Designing a minibinder against the flagellar motor switch protein FliN

The target is FliN from Alphaproteobacteria, part of the switch complex that controls the direction of flagellar rotation. Its binding site is built mainly from β-strands, with connecting loops and a short helix.

Target sequence: MNAMTPGAMTGAPMDSATPDLGAFGAISVRLSVEVGAVRMSLREVLALQVGSVHALDRRVDQPVDVLINDRLIARGEIVSIGDRFGVKLTEIVAGGLA

Starting 93-residue binder: GLDEEVEVTGHLPDPAEQASPRFRAREEEARARARSLREDPEEAARVRRAAGADPDQITVHAFLDGDLALAWYFTDPDGRVHPLPLRIRRVPS

The two are predicted to dock like this:
């Protein structure tokens, strides 16, 4: 079976790839690590194909963003952990609560 | 509508994603393309120019992820390849 639901809401969140930090029935958070972004029209998104190349809003030496529920909380550097990747935090974003 | 602007973001995969067969296929394809560009500096320069990228700006390359989705990858300064699952979010305007 090769039919997959596109990144739509299908019961389980598609972006629940980040580890859950809350374990004891109190709080469940979604941690994500964003490398960069680019703005495009929805039409351009639908026209993406193999081989398309895009420039992100980040430089190669710029830290990645660490977010909880889409809110920036920290920045860091990508590191290798065996054959996997992790993030070494280098900055905590201070006083971000509004 | 289709002219609505969105922000397409690339994210590091979490450990469960990294273990999946779908992610491994993305990884293999991304590594092969990254190796090809590393071995062909003229092609690498051409793709960066096509994207309008400054010399130190991150560029990402789209590839098919399974049947229905695309993902990006980039190669960091140490030569490591990072396949990036995509997310799309609306931009208020």
């Amino acid at each position: 079976m090769n039919a997959m639901t596109p990144g739509a809401m299908t019961g389980a969140p598609m972006d629940s790839a980040t580890p859950d930090l809350g374990a004891f029935g109190a709080i469940s958070v979604r941690l994500s690590v964003e490398v960069g972004a680019v703005r495009m029209s929805l039409r351009e998104v639908l026209a993406l194909q193999v081989g398309s190349v895009h420039a992100l809003d980040r430089r190669v030496d710029q830290p990645v963003d660490v977010l909880i529920n889409d809110r920036l909380i920290a920045r860091g550097e990508i590191v290798s952990i065996g054959d996997r990747f992790g993030v070494k935090l280098t900055e905590i974003v201070a006083g971000g609560l509004a | 509508g289709l002219d609505e602007e969105v922000e397409v973001t690339g994210h590091l995969p979490d450990p469960a994603e990294q273990a999946s067969p779908r992610f491994r296929a993305r990884e293999e394809e991304a590594r092969a393309r990254a190796r090809s560009l590393r071995e062909d500096p003229e092609e690498a320069a051409r793709v960066r120019r096509a994207a309008g990228a400054d010399p130190d700006q991150i560029t990402v390359h789209a590839f098919l992820d399974g049947d229905l989705a695309l993902a990006w990858y980039f190669t960091d300064p140490d030569g490591r390849v990072h396949p990036l699952p995509l997310r799309i979010r609306r931009v208020p305007s």

All structures here are predicted, and every change in binding is computed rather than measured. Each trial mutates the current lead, the best design so far, and is compared with it.

Trial 1. H82Y replaces a binder histidine that rests against the target's Ile78 and Phe85. The predicted verdict is a large loss, and the starting design remains the current lead. No reliable bound arrangement emerges, so the contacts cannot show whether the larger ring crowds its neighbors.

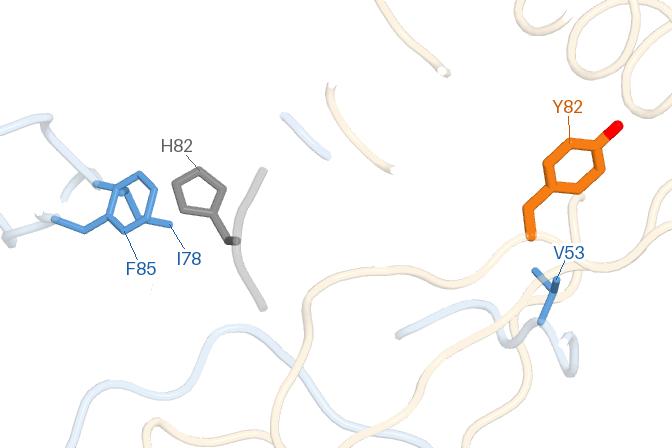
H82Y overlaid on the earlier pose near target Val53, Ile78 and Phe85, with the old side chain gray, the new one orange and target residues blue. In every panel, a dashed line is a polar contact in that particular model; only those that persist from model to model count as bonds in the text.

Trial 2. I58Y alters a binder loop residue that lies against target Leu56, Arg58, Arg59 and Val60 and forms backbone hydrogen bonds with the first two. The variant is predicted to bind much more weakly and is dropped. Tyrosine keeps these contacts and adds target Val35, while binder Gln57 loses target Ala55. The ring may fit the loop poorly despite touching more of the target.

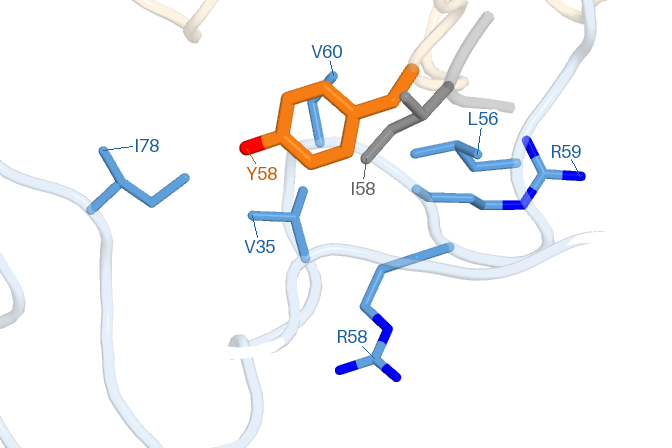
I58Y with target Val35, Leu56, Arg58, Arg59, Val60 and Ile78.

Trial 3. I58V shortens the same side chain, beside target Leu56 and Val60, by one carbon. Predicted binding worsens sharply, with no dependable pose, and isoleucine stays. Since both a larger and a smaller residue fare badly, the position probably demands a close match in shape.

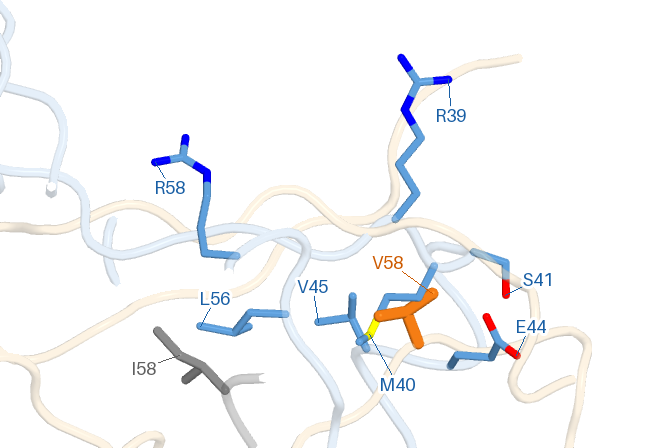
I58V overlaid on the earlier pose, with target residues including Met40, Val45, Leu56 and Arg58.

Trial 4. H61N changes a histidine in the binder's second strand that leans on target Val53. The computed result is a large loss, and the mutation is discarded. Asparagine only grazes target Ser52 and Val53, and the binder shifts position. The imidazole ring likely supplies a packing surface that the smaller amide cannot.

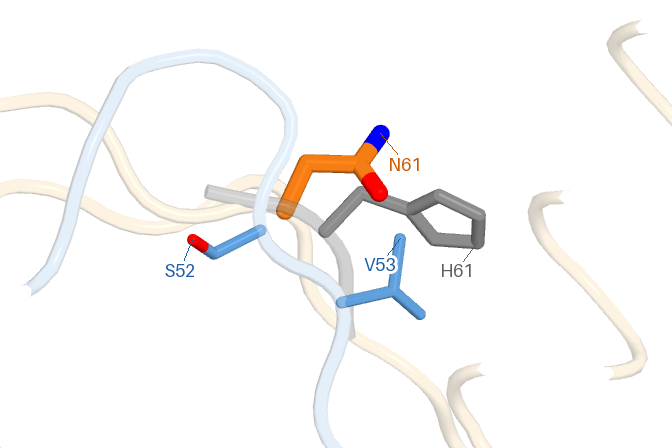
H61N with target Ser52 and Val53.

Trial 5. V8L affects the binder's first strand, where valine contacts target Met40 and shares a backbone hydrogen bond with target Val38. This variant is expected to bind far less well and is not kept. There is no trustworthy pose to inspect, though leucine's greater length and lower preference for strands are possible causes.

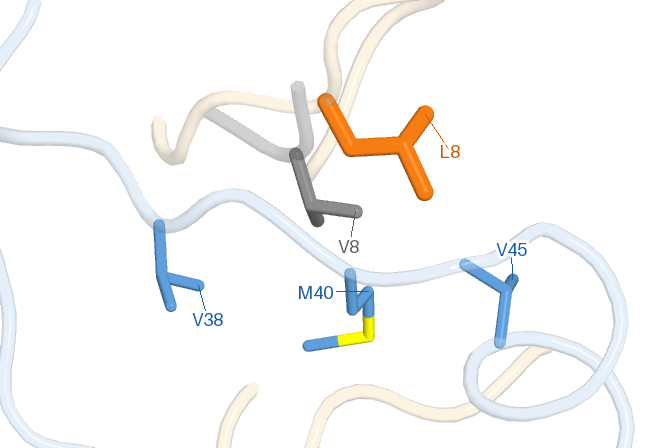
V8L overlaid on the earlier pose beside target Val38, Met40 and Val45.

Trial 6. D54E lengthens an acidic binder loop residue that has no steady contact with the target. Predicted binding improves, and this variant becomes the current lead. Glutamate makes no lasting contact either, so the interface does not explain the gain.

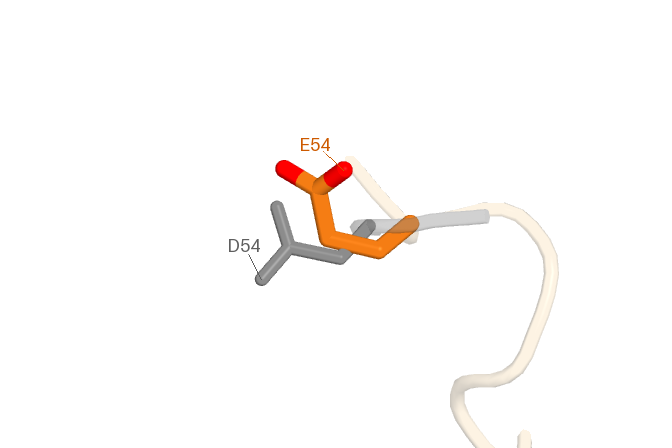
D54E, with no target residue near enough to be drawn.

Trial 7. H11F+H82Y replaces two binder histidines, which in the current lead touch target Glu34 and Phe85, respectively. The predicted verdict is a loss, and neither mutation is retained. Phe11 contacts target Ser32 and Glu34, and Tyr82, now in a usable pose, contacts Ile78 and Phe85. However, binder Arg89 loses its salt bridge to Glu34, and binder Leu12 and Pro13 lose target Val35 and Phe85. This trial alone cannot apportion the cost.

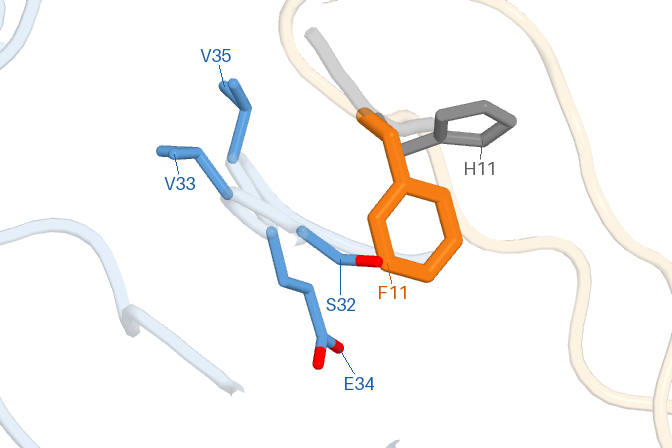
H11F with target Ser32, Val33, Glu34 and Val35.

Trial 8. L12Y+I58F puts rings at two aliphatic binder positions. Leu12 nestles among target Val33, Val35, Ile78 and Phe85, while Ile58 lies along the target loop from Leu56 to Val60. The variant is predicted to bind much worse and is set aside. Tyr12 gains a hydrogen bond to the Phe85 backbone but gives up Val35 and Ile78, and Phe58 loses the backbone bond to target Arg58. Either could be responsible, although the result agrees with the earlier signs that position 58 is selective.

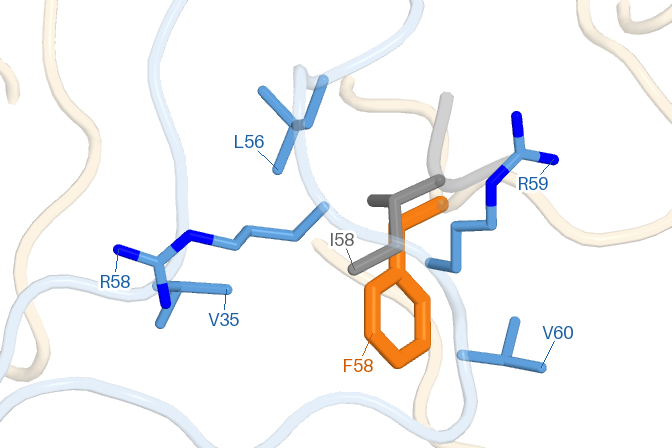
I58F with target Val35, Leu56, Arg58, Arg59 and Val60.

Trial 9. H11F alone replaces the binder histidine lying against target Glu34. Computed binding worsens, leaving the current lead unchanged. Phenylalanine adds target Ser32, but binder Arg89 again parts from Glu34, and binder Leu12 from target Val35. In this background, those losses may outweigh the new packing and a new salt bridge from binder Arg24 to target Asp83. H11F could thus account for the setback in trial 7.

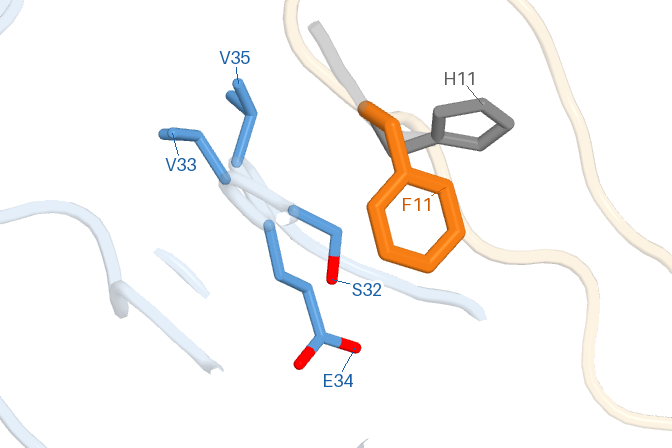
H11F beside target Ser32, Val33, Glu34 and Val35.

Trial 10. D56L+L70F changes binder Asp56, which forms a salt bridge with target Arg59 and a backbone bond with Val60, and binder Leu70, which touches target Leu48. The prediction is a large loss, and both are dropped. The new leucine bonds instead to the backbone of target Leu56 and Arg58, while Phe70 reaches target Val45 as well as Leu48. Binder Ala62 also loses target Gly51 and Ser52. Removing the salt bridge and rearranging the loop plausibly hurts, but the two mutations are not separated.

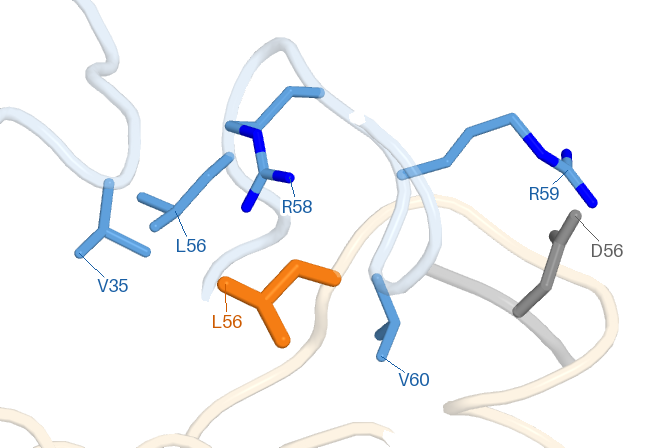
D56L, with the old binder overlaid on the new pose, near target Val35, Leu56, Arg58, Arg59 and Val60.

Trial 11. L2E+Q18R introduces two charges. Binder Leu2 bonds to the backbone of target Leu42 and Arg43 and rests on Arg43, while binder Gln18 touches target Phe85 and bonds to its backbone. The variant is expected to bind far more weakly and is abandoned. Without a credible pose, neither mutation can be singled out.

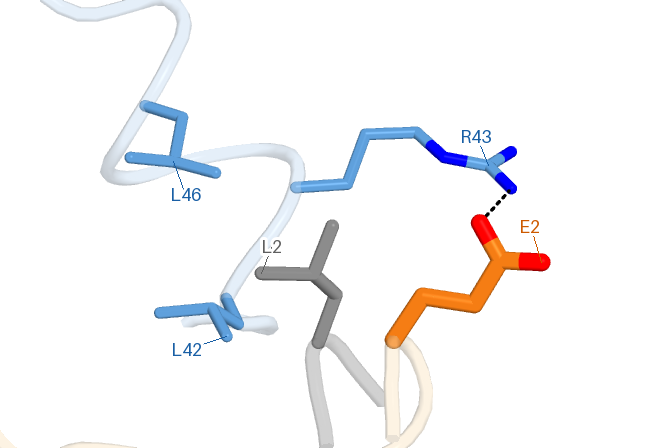
L2E with target Leu42, Arg43 and Leu46.

Trial 12. G10F adds a side chain in the binder's first strand, where glycine forms backbone hydrogen bonds with target Val35 and Gly36. Modelled binding improves, and G10F joins D54E in the current lead. The backbone bonds survive, and the ring reaches target Leu56. Binder Thr59, Leu70 and Trp72 also gain contacts, although Leu12 and Pro13 lose target Phe85. Phenylalanine probably fills hydrophobic space that glycine leaves empty.

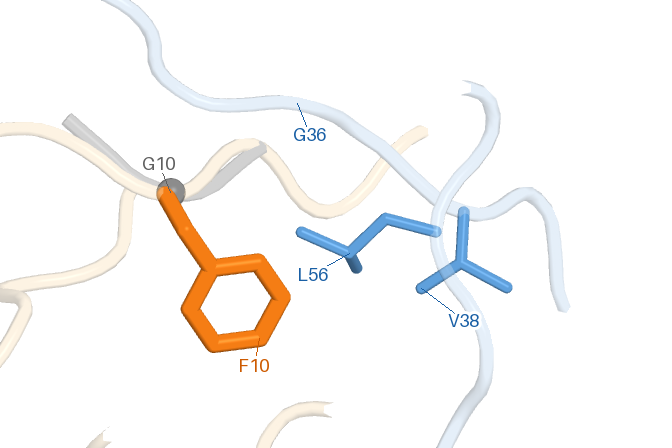
G10F with target Gly36, Val38 and Leu56.

Trial 13. H11F+E27L replaces binder His11, against target Glu34, and binder Glu27, a helix residue forming a salt bridge with target Arg84. The predicted verdict is a gain, and both enter the current lead. Phe11 now spans target Ser32, Val33 and Glu34, while Leu27 has no steady target contact. The salt bridge from binder Arg89 to Glu34 disappears again, so it is apparently dispensable here. Because H11F fared worse in trial 9, the gain may come from E27L, from having Phe10 alongside Phe11, or from both.

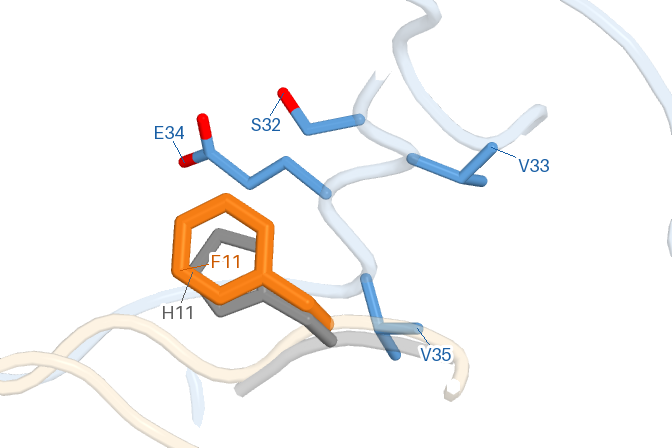
H11F next to target Ser32, Val33, Glu34 and Val35.

Trial 14. T59V exchanges a hydroxyl for a methyl group in the binder's second strand, where threonine sits against target Val53, His54 and Ala55. The variant is predicted to bind much less tightly, so threonine stays. Valine only brushes those residues, and binder Ala62 loses its backbone bond to target Gly51. As the two side chains are similar in size, the hydroxyl may help to seat this strand.

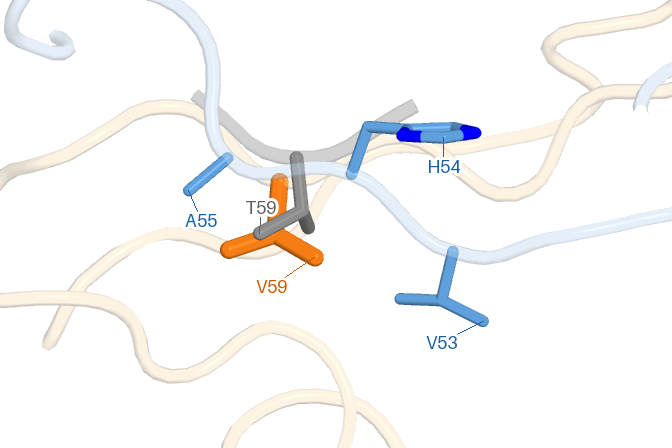
T59V with target Val53, His54 and Ala55.

Trial 15. A19R places a long, basic side chain in the binder's first helix, where alanine has no steady target contact. Predicted binding worsens greatly, and the mutation is discarded. Arg19 lies against target Arg84, so repulsion between positive charges is a likely cause. Binder Glu7 also loses its salt bridge to target Arg39.

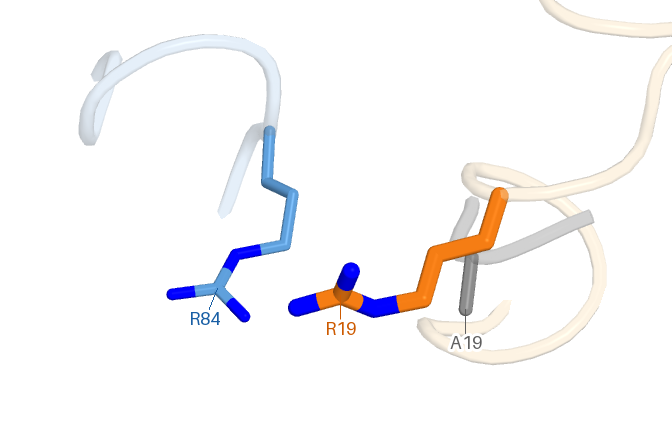
A19R with target Arg84.

Trial 16. F63H changes a residue in the binder's second strand that only skims target Val50. The computed verdict is a loss, and the current lead stands. Histidine has just marginal contact with target Leu48, Gln49 and Gly51, while binder Phe74 and Arg80 lose target Val35 and Phe85. These more distant changes suggest that phenylalanine may support the binder's own fold.

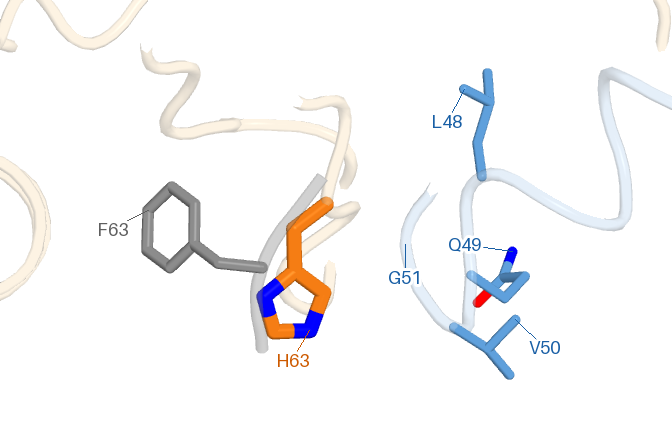
F63H with target Leu48, Gln49, Val50 and Gly51.

The best design overall comes from trial 13 and carries G10F+H11F+E27L+D54E. It has a confidently modelled interface and is predicted to bind far better than the starting design.

Final sequence: GLDEEVEVTFFLPDPAEQASPRFRARLEEARARARSLREDPEEAARVRRAAGAEPDQITVHAFLDGDLALAWYFTDPDGRVHPLPLRIRRVPS

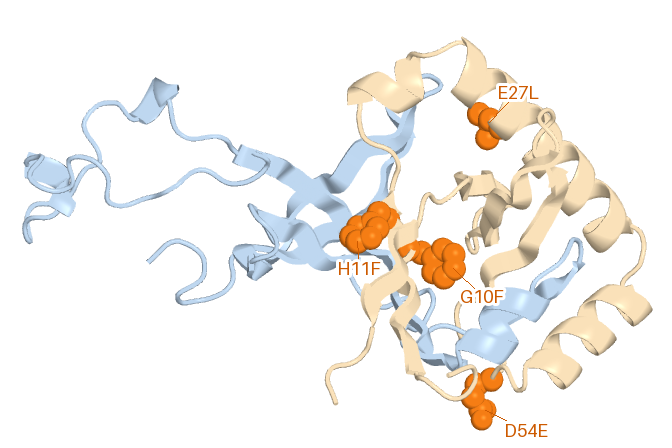
The final complex, with the target pale blue, the binder pale orange and side chains that differ from the start shown as orange spheres.

The predictions favor a binder that pairs its backbone with two stretches of FliN. Binder residues 2 to 12 follow the target from Arg43 back to Val33, and residues 56 to 62 follow it from Val60 back to Gly51. Along the first stretch, the preferred side chains are hydrophobic: valine at 8 against target Met40, phenylalanine at 10 against Leu56, and leucine at 12 among Val33, Val35 and Ile78. Phenylalanine at 11 is favored only in the company of Phe10 and Leu27. Along the second, the predictions prefer isoleucine at 58, threonine at 59, histidine at 61 and phenylalanine at 63. The best design also keeps binder His82 against target Phe85, and its acidic residues meet target arginines: Asp3 with Arg43, Glu5 and Glu7 with Arg39, and Asp56 with Arg59.

The changes to avoid, according to these predictions, are resizing binder position 58, placing a positive charge beside target Arg84, and making seemingly mild substitutions at binder positions 8, 59 and 61. Added bulk is most clearly favored at position 10, where it meets hydrophobic target surface and leaves the backbone pairing intact.